Designing a minibinder against an HPt domain-containing protein

The target was an HPt domain-containing protein from unclassified Elusimicrobiota.

Target sequence: MIPGKGYPQSRVDIETLERLSEFGGKKVTIEMIRLFIAYTPNRLKECCDGFYAKNARAVEVAAHSLRSTCGQMGVFGMQKLAEEIEGAAETKSLDGLEPLVTRLVKEFDAVKLELEVKKMELEAGG

Starting binder: MKDLSKKEWKELAELVKEFMPEEFEEVKEPLKSMDYDLLNEDYKNLDEFDQKAFELLVKAVQEK

Backbone model:
């Protein structure tokens, strides 16, 4: 086994999704994945738009929503980024946040792919 | 949404607390009192994603 930088660190906590499936069935997990993929792009856009418009309140609101939904889905890396962005925006300090906002968007691209694979596995009976 | 049995209320409270812990604070009163009318009022205070996620959890509890 040769560990790579991203190998042992799935961006999606599988235990979270497995517990959701154990309790509500895989149908619930499939639908939660669909909701997350459908709603997160708009929240990311709101966060980005707010940041570049220097609108700390808009950034705070979008980041708050992202932190909550990422936590629900076990997407703890994005959750942490959103928490940092929310905290900074809450103090009206947007200086230096651009890398975090950019990284949050890029993390979603990878998270979406992982979630789509998991959804396909659940749909295939698995 | 249909009324929940006492068992379903307990299962829903556990599920919300585990998977929507911040949102649990918004709806914990109706979950504690098993008050279906209050639940239907309070969960509307959640944002749109959370409302839909909450509805899925309620449905899952009722369908087992």
């Amino acid at each position: 086994m040769i560990p790579g930088k991203g190998y042992p660190q799935s961006r999606v906590d599988i235990e979270t999704l497995e517990r959701l499936s154990e309790f509500g069935g895989k149908k619930v997990t499939i639908e939660m994945i669909r909701l997350f993929i459908a709603y997160t792009p708009n929240r990311l856009k709101e966060c980005c738009d707010g940041f570049y418009a220097k609108n700390a309140r808009a950034v705070e609101v979008a980041a708050h929503s992202l932190r909550s939904t990422c936590g629900q889905m076990g997407v703890f890396g994005m959750q942490k980024l959103a928490e940092e962005i929310e905290g900074a925006a809450e103090t009206k300090s947007l200086d230096g946040l651009e890398p975090l906002v950019t990284r949050l968007v890029k993390e979603f691209d990878a998270v979406k792919l992982e979630l789509e694979v998991k959804k396909m596995e659940l749909e295939a009976g698995g | 949404m249909k009324d929940l049995s006492k068992k379903e209320w307990k299962e829903l409270a556990e599920l919300v607390k585990e998977f929507m812990p911040e949102e649990f604070e918004e709806v914990k009163e109706p979950l504690k009192s098993m008050d279906y009318d209050l639940l239907n009022e309070d969960y509307k205070n959640l944002d749109e994603f959370d409302q839909k996620a909450f509805e899925l959890l309620v449905k899952a509890v009722q369908e087992k």

All structures and binding changes described here were predicted by computation, not observed in experiments.

1. The starting binder, the first baseline, received E11A in helix 1 and A53L in helix 4. E11 had no lasting target contact, and A53 rested on target M32. The variant was predicted to bind less strongly and was dropped. L53 also reached target Q72, but binder L56 lost target L35. The larger side chain may have displaced helix 4, although the two replacements were not separated.

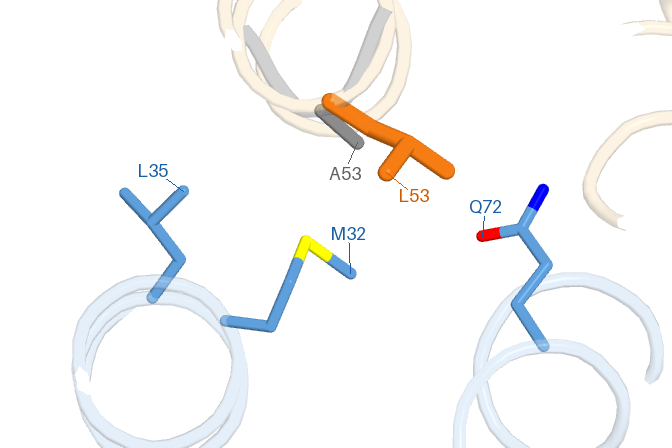
A53L, with the old side chain gray, the new one orange, and target M32, L35 and Q72 blue. In every panel, a dashed line is a polar contact in that particular model; only those that persist from model to model count as bonds in the text.

2. L15V shortened a helix 1 side chain lying against target F23. After this replacement, the binder was expected to bind tighter, and it became the baseline. V15 still touched F23, now joined by binder L57 and A60, and binder D47 gained a salt bridge to target R43. The smaller valine probably let the binder settle closer.

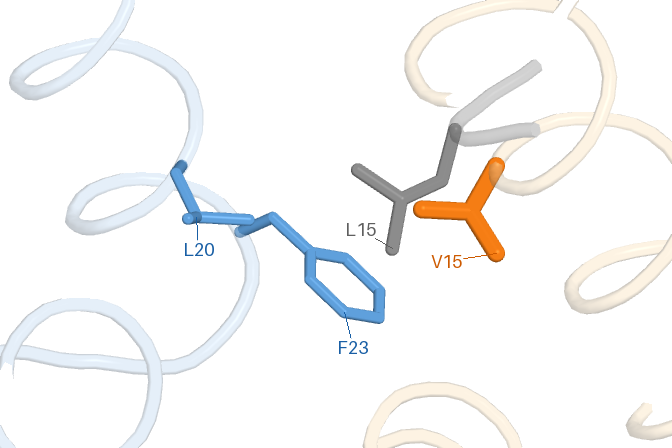
L15V beside target L20 and F23.

3. F19W in helix 1 was paired with A53I. F19 had touched target R19, L20 and F23, and A53 target M32. The modelled grip loosened, and the baseline stood. W19 traded F23 for target T16, and I53 added target L35. Binder E23 and D50 lost their hydrogen bonds to target Q72, suggesting that extra bulk at either site shifted the interface.

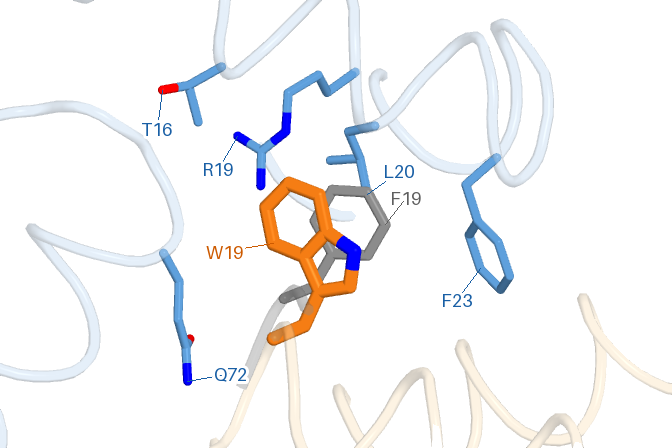
F19W among target T16, R19, L20, F23 and Q72.

4. F19N changed the same ring, while L56Y changed a helix 4 leucine touching target V28, E31 and M32. This variant was computed to bind far less strongly and was discarded. N19 retained only target L20, Y56 only E31, and the binder's D47 salt bridge disappeared. Lost hydrophobic packing at both sites was a plausible cause.

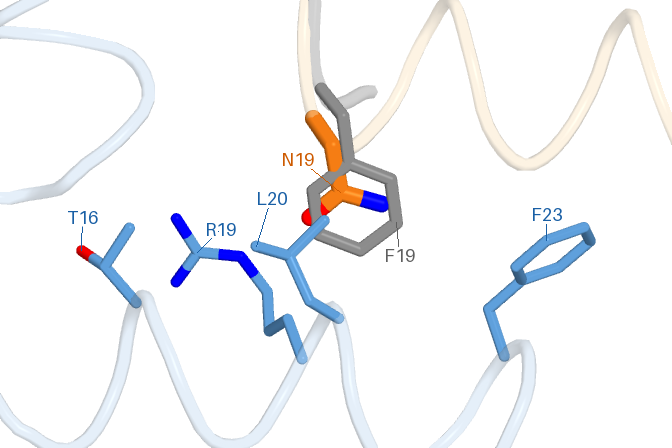
F19N near target R19, L20 and F23.

5. L56W alone replaced the leucine against target V28, E31 and M32. Afterward, the binder was expected to bind more loosely, so leucine stayed. W56 touched target K27 and E31, and binder D47 again lost its salt bridge. Like tyrosine, tryptophan seemed unable to fit against V28 and M32.

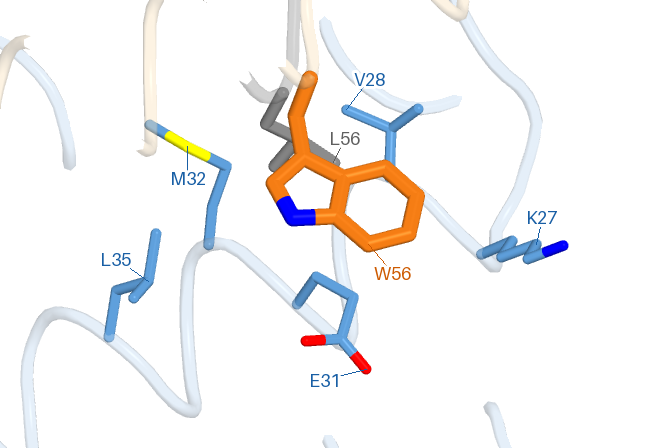
L56W with target K27, V28, E31, M32 and L35.

6. F19R was combined with F49N in helix 4. F19 had met target R19, L20 and F23, while F49 lay among target L35, F36, Y39 and T69. The predicted grip loosened greatly, and neither replacement was kept. The complex could not be modelled reliably, leaving the new contacts unknown. Charged or polar groups presumably suited these largely hydrophobic patches poorly.

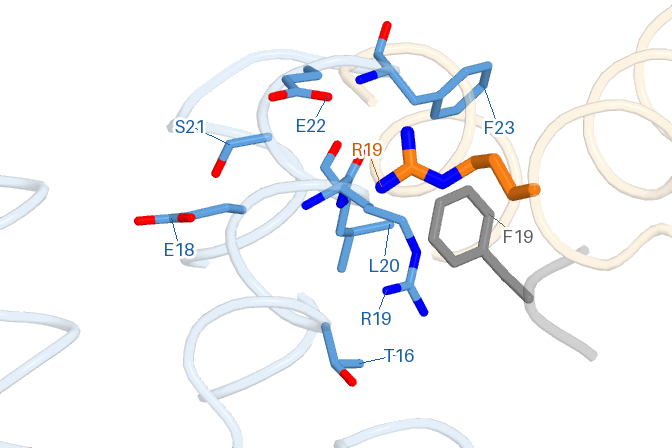
F19R near target R19, L20 and F23, with the variant superimposed on the baseline pose.

7. M20P replaced a loop methionine that grazed target Q72. The variant was predicted to bind far less strongly than the baseline, which was retained. P20 only brushed target R19. Despite some new packing elsewhere, binder E18 and E22 lost salt bridges to target R19 and R67, and binder E23 its hydrogen bond to target S68. Proline's restricted backbone may have repositioned the flanking helices.

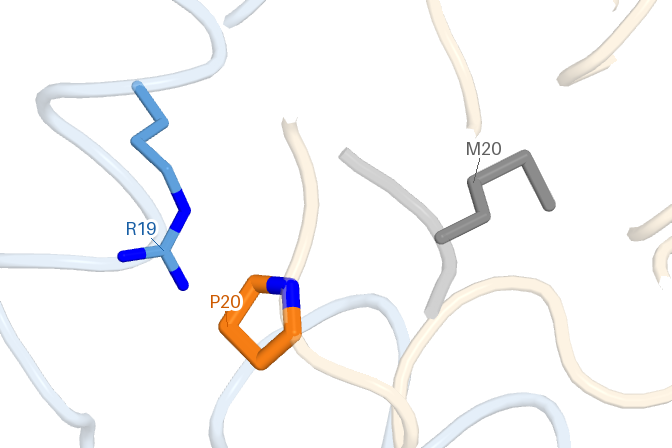
M20P beside target R19, with the old binder superimposed on the new pose.

8. K52M and A53L altered helix 4 neighbors touching target L35 and M32, respectively. After these replacements, the binder was expected to bind more loosely, and both were dropped. M52 added target Y39 and L53 added target Q72, but binder D47 lost its salt bridge. Crowding at position 53 was again a possible explanation.

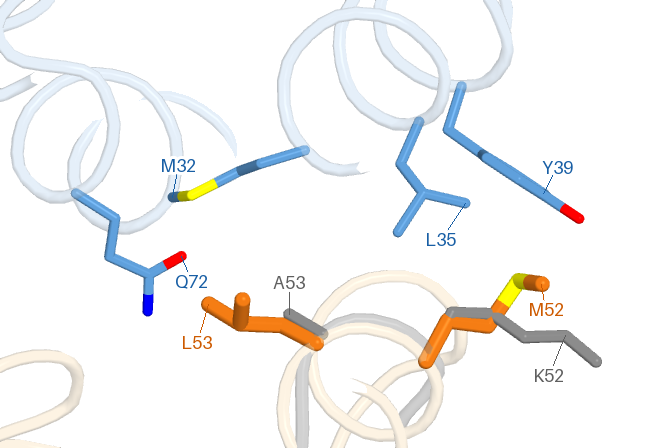
K52M and A53L with target M32, L35, Y39 and Q72.

9. F49M and D50S came together in helix 4. F49 had contacted target L35, F36, Y39 and T69, and D50 had hydrogen-bonded to target Q72. The computed grip tightened, making this the baseline. Both new residues preserved those contacts, while binder E22 met target S68 and binder E63 formed a salt bridge with target K27. Flexible methionine or small, neutral serine may have eased the fit.

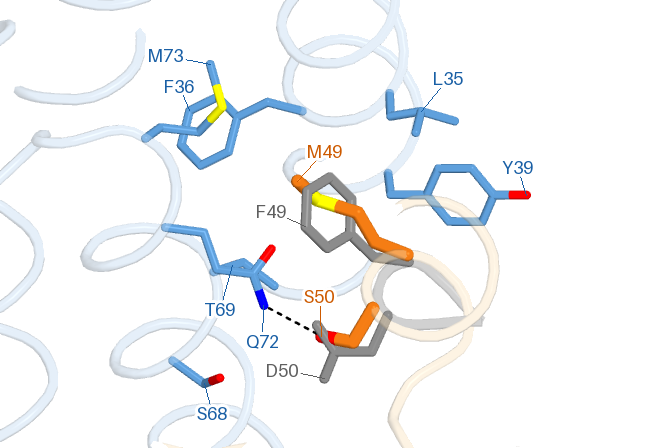
F49M and D50S among target L35, F36, Y39, T69 and Q72.

10. V15L and, in helix 4, V61I enlarged two valines resting on target F23. The variant was predicted to bind less strongly, so both valines remained. Both new side chains still touched F23, and the contacts did not explain the decline, although it agreed with step 2.

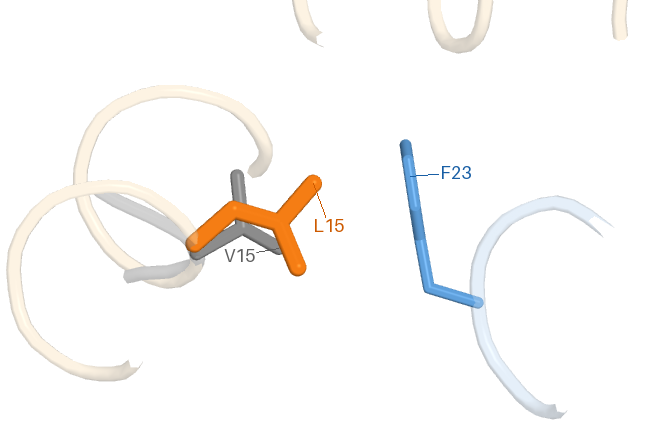
V15L beside target F23.

11. M20Y changed the loop residue now lying against target Q72, and L57F a helix 4 residue against target F23. After this step, the binder was expected to bind much more loosely, and the baseline held. Y20 kept Q72 and F57 added target L20 and V28, while binder E22 slipped off target S68. Losing methionine may have outweighed the added packing, but neither replacement was tested alone.

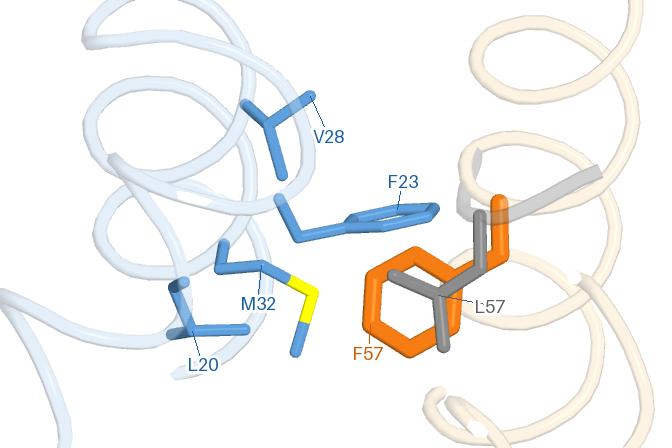
L57F with target L20, F23, V28 and M32.

12. M20A was paired with K64Y at the binder's C-terminus. M20 had touched target Q72, while K64 lay against target F23 and hydrogen-bonded to its backbone. The modelled grip loosened sharply, and the pair was discarded. A20 scarcely reached Q72, Y64 made no lasting contact, and binder E22 again left target S68. Alanine was perhaps too short to support the loop's position.

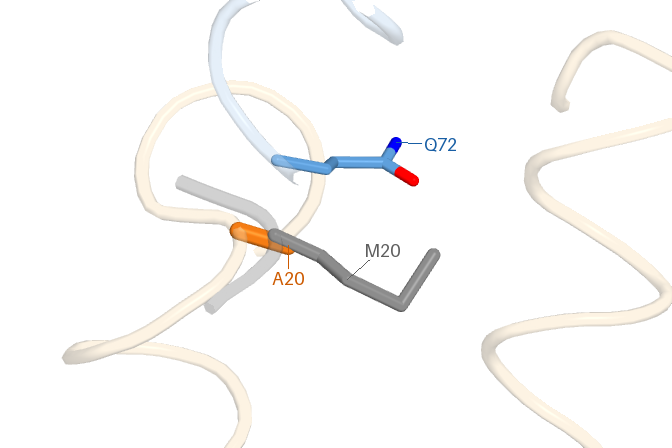
M20A near target Q72.

13. F19L accompanied L57Y. In the baseline, F19 touched target R19 and L20, and L57 touched target F23. The variant was computed to bind more strongly and became the baseline. L19 and Y57 both contacted L20 and F23, with Y57 extending to target M32. Binder M49 gained target M73, although binder E18 lost its salt bridge. Shrinking one side chain may have made room for enlarging the other.

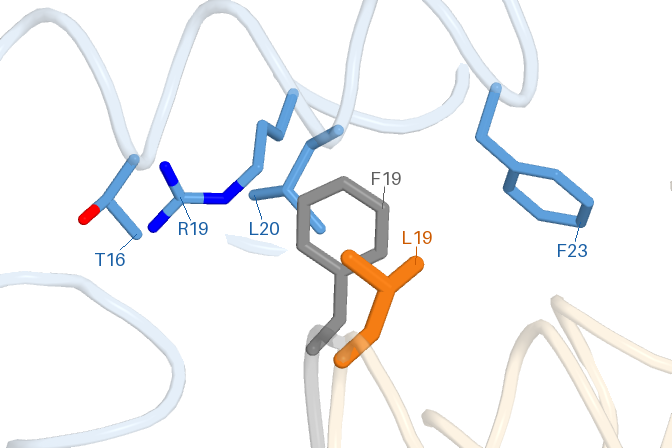
F19L among target T16, R19, L20 and F23.

14. D3K reversed the charge of a loop residue without steady target contact, and M49F restored the ring where methionine touched target L35, F36, Y39, T69 and M73. Afterward, the binder was expected to bind about as before, so the baseline stayed. F49 gained target M32 and Q72 but lost Y39, and binder D47 lost its bonds to target R43 and S65. Gains and losses may have cancelled.

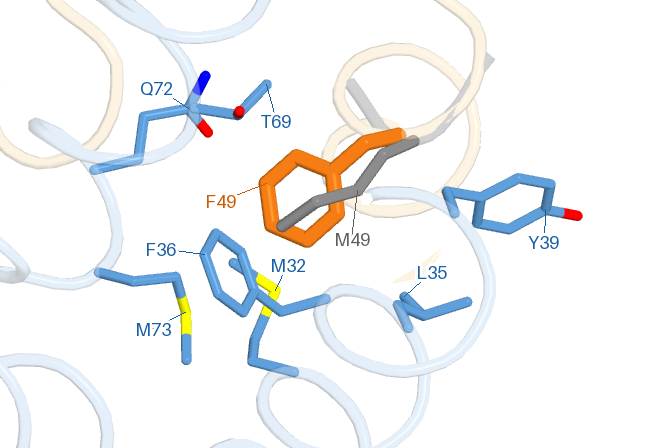
M49F with target M32, L35, F36, Y39, T69, Q72 and M73.

15. D47E lengthened the loop aspartate that formed a salt bridge with target R43 and a hydrogen bond with target S65. The predicted grip loosened greatly, and aspartate was retained. No trustworthy placement of the variant emerged. Since the charge was unchanged, the carboxylate's exact reach probably mattered.

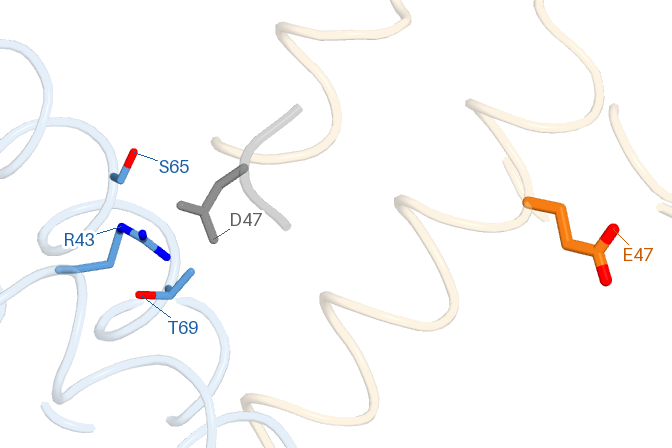
D47E near target R43, S65 and T69, with the variant superimposed on the baseline pose.

16. K64R replaced the terminal lysine that touched target F23 and bonded to its backbone. The variant was predicted to bind about as strongly as the baseline, which was kept. R64 had no stable target contact, suggesting that this terminal interaction contributed little.

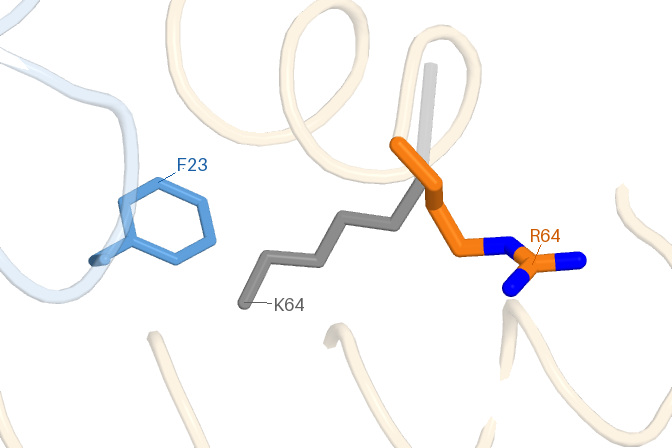
K64R beside target F23.

The best design came from step 13 and carried L15V, F19L, F49M, D50S and L57Y. It was predicted to bind far more strongly than the starting binder, with a confidently modelled interface.

Final binder: MKDLSKKEWKELAEVVKELMPEEFEEVKEPLKSMDYDLLNEDYKNLDEMSQKAFELYVKAVQEK

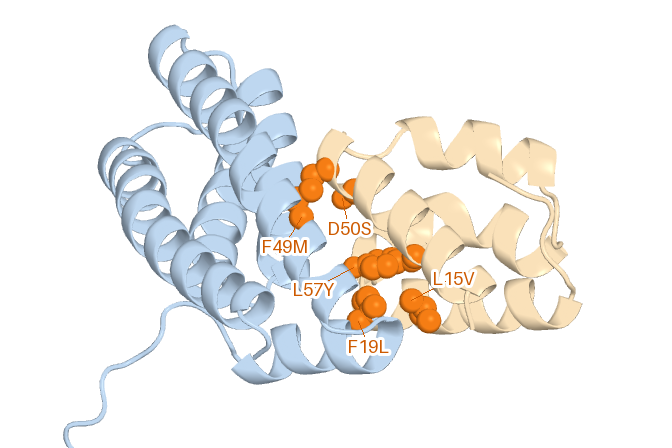
The final complex, with the target pale blue, the binder pale orange, and side chains differing from the start as orange spheres.

The predictions favored closely fitted hydrophobic packing over sheer bulk. Around target L20, F23, V28 and M32, that meant valine at binder position 15, leucine at 19 paired with tyrosine at 57, alanine at 53 and leucine at 56. The patch around target L35 and F36 accepted either methionine or phenylalanine at binder position 49.

The favored polar contacts joined binder D47 to target R43 and S65, binder E22 to target R67, and binder E23 and S50 to target Q72. Methionine was preferred at binder position 20, where every variant fared far worse.

The predictions argued against lengthening D47 or placing aromatic rings at 56. On the evidence of paired replacements only, they also discouraged enlarging 53, tryptophan at 19, and strongly polar side chains at 19 or 49.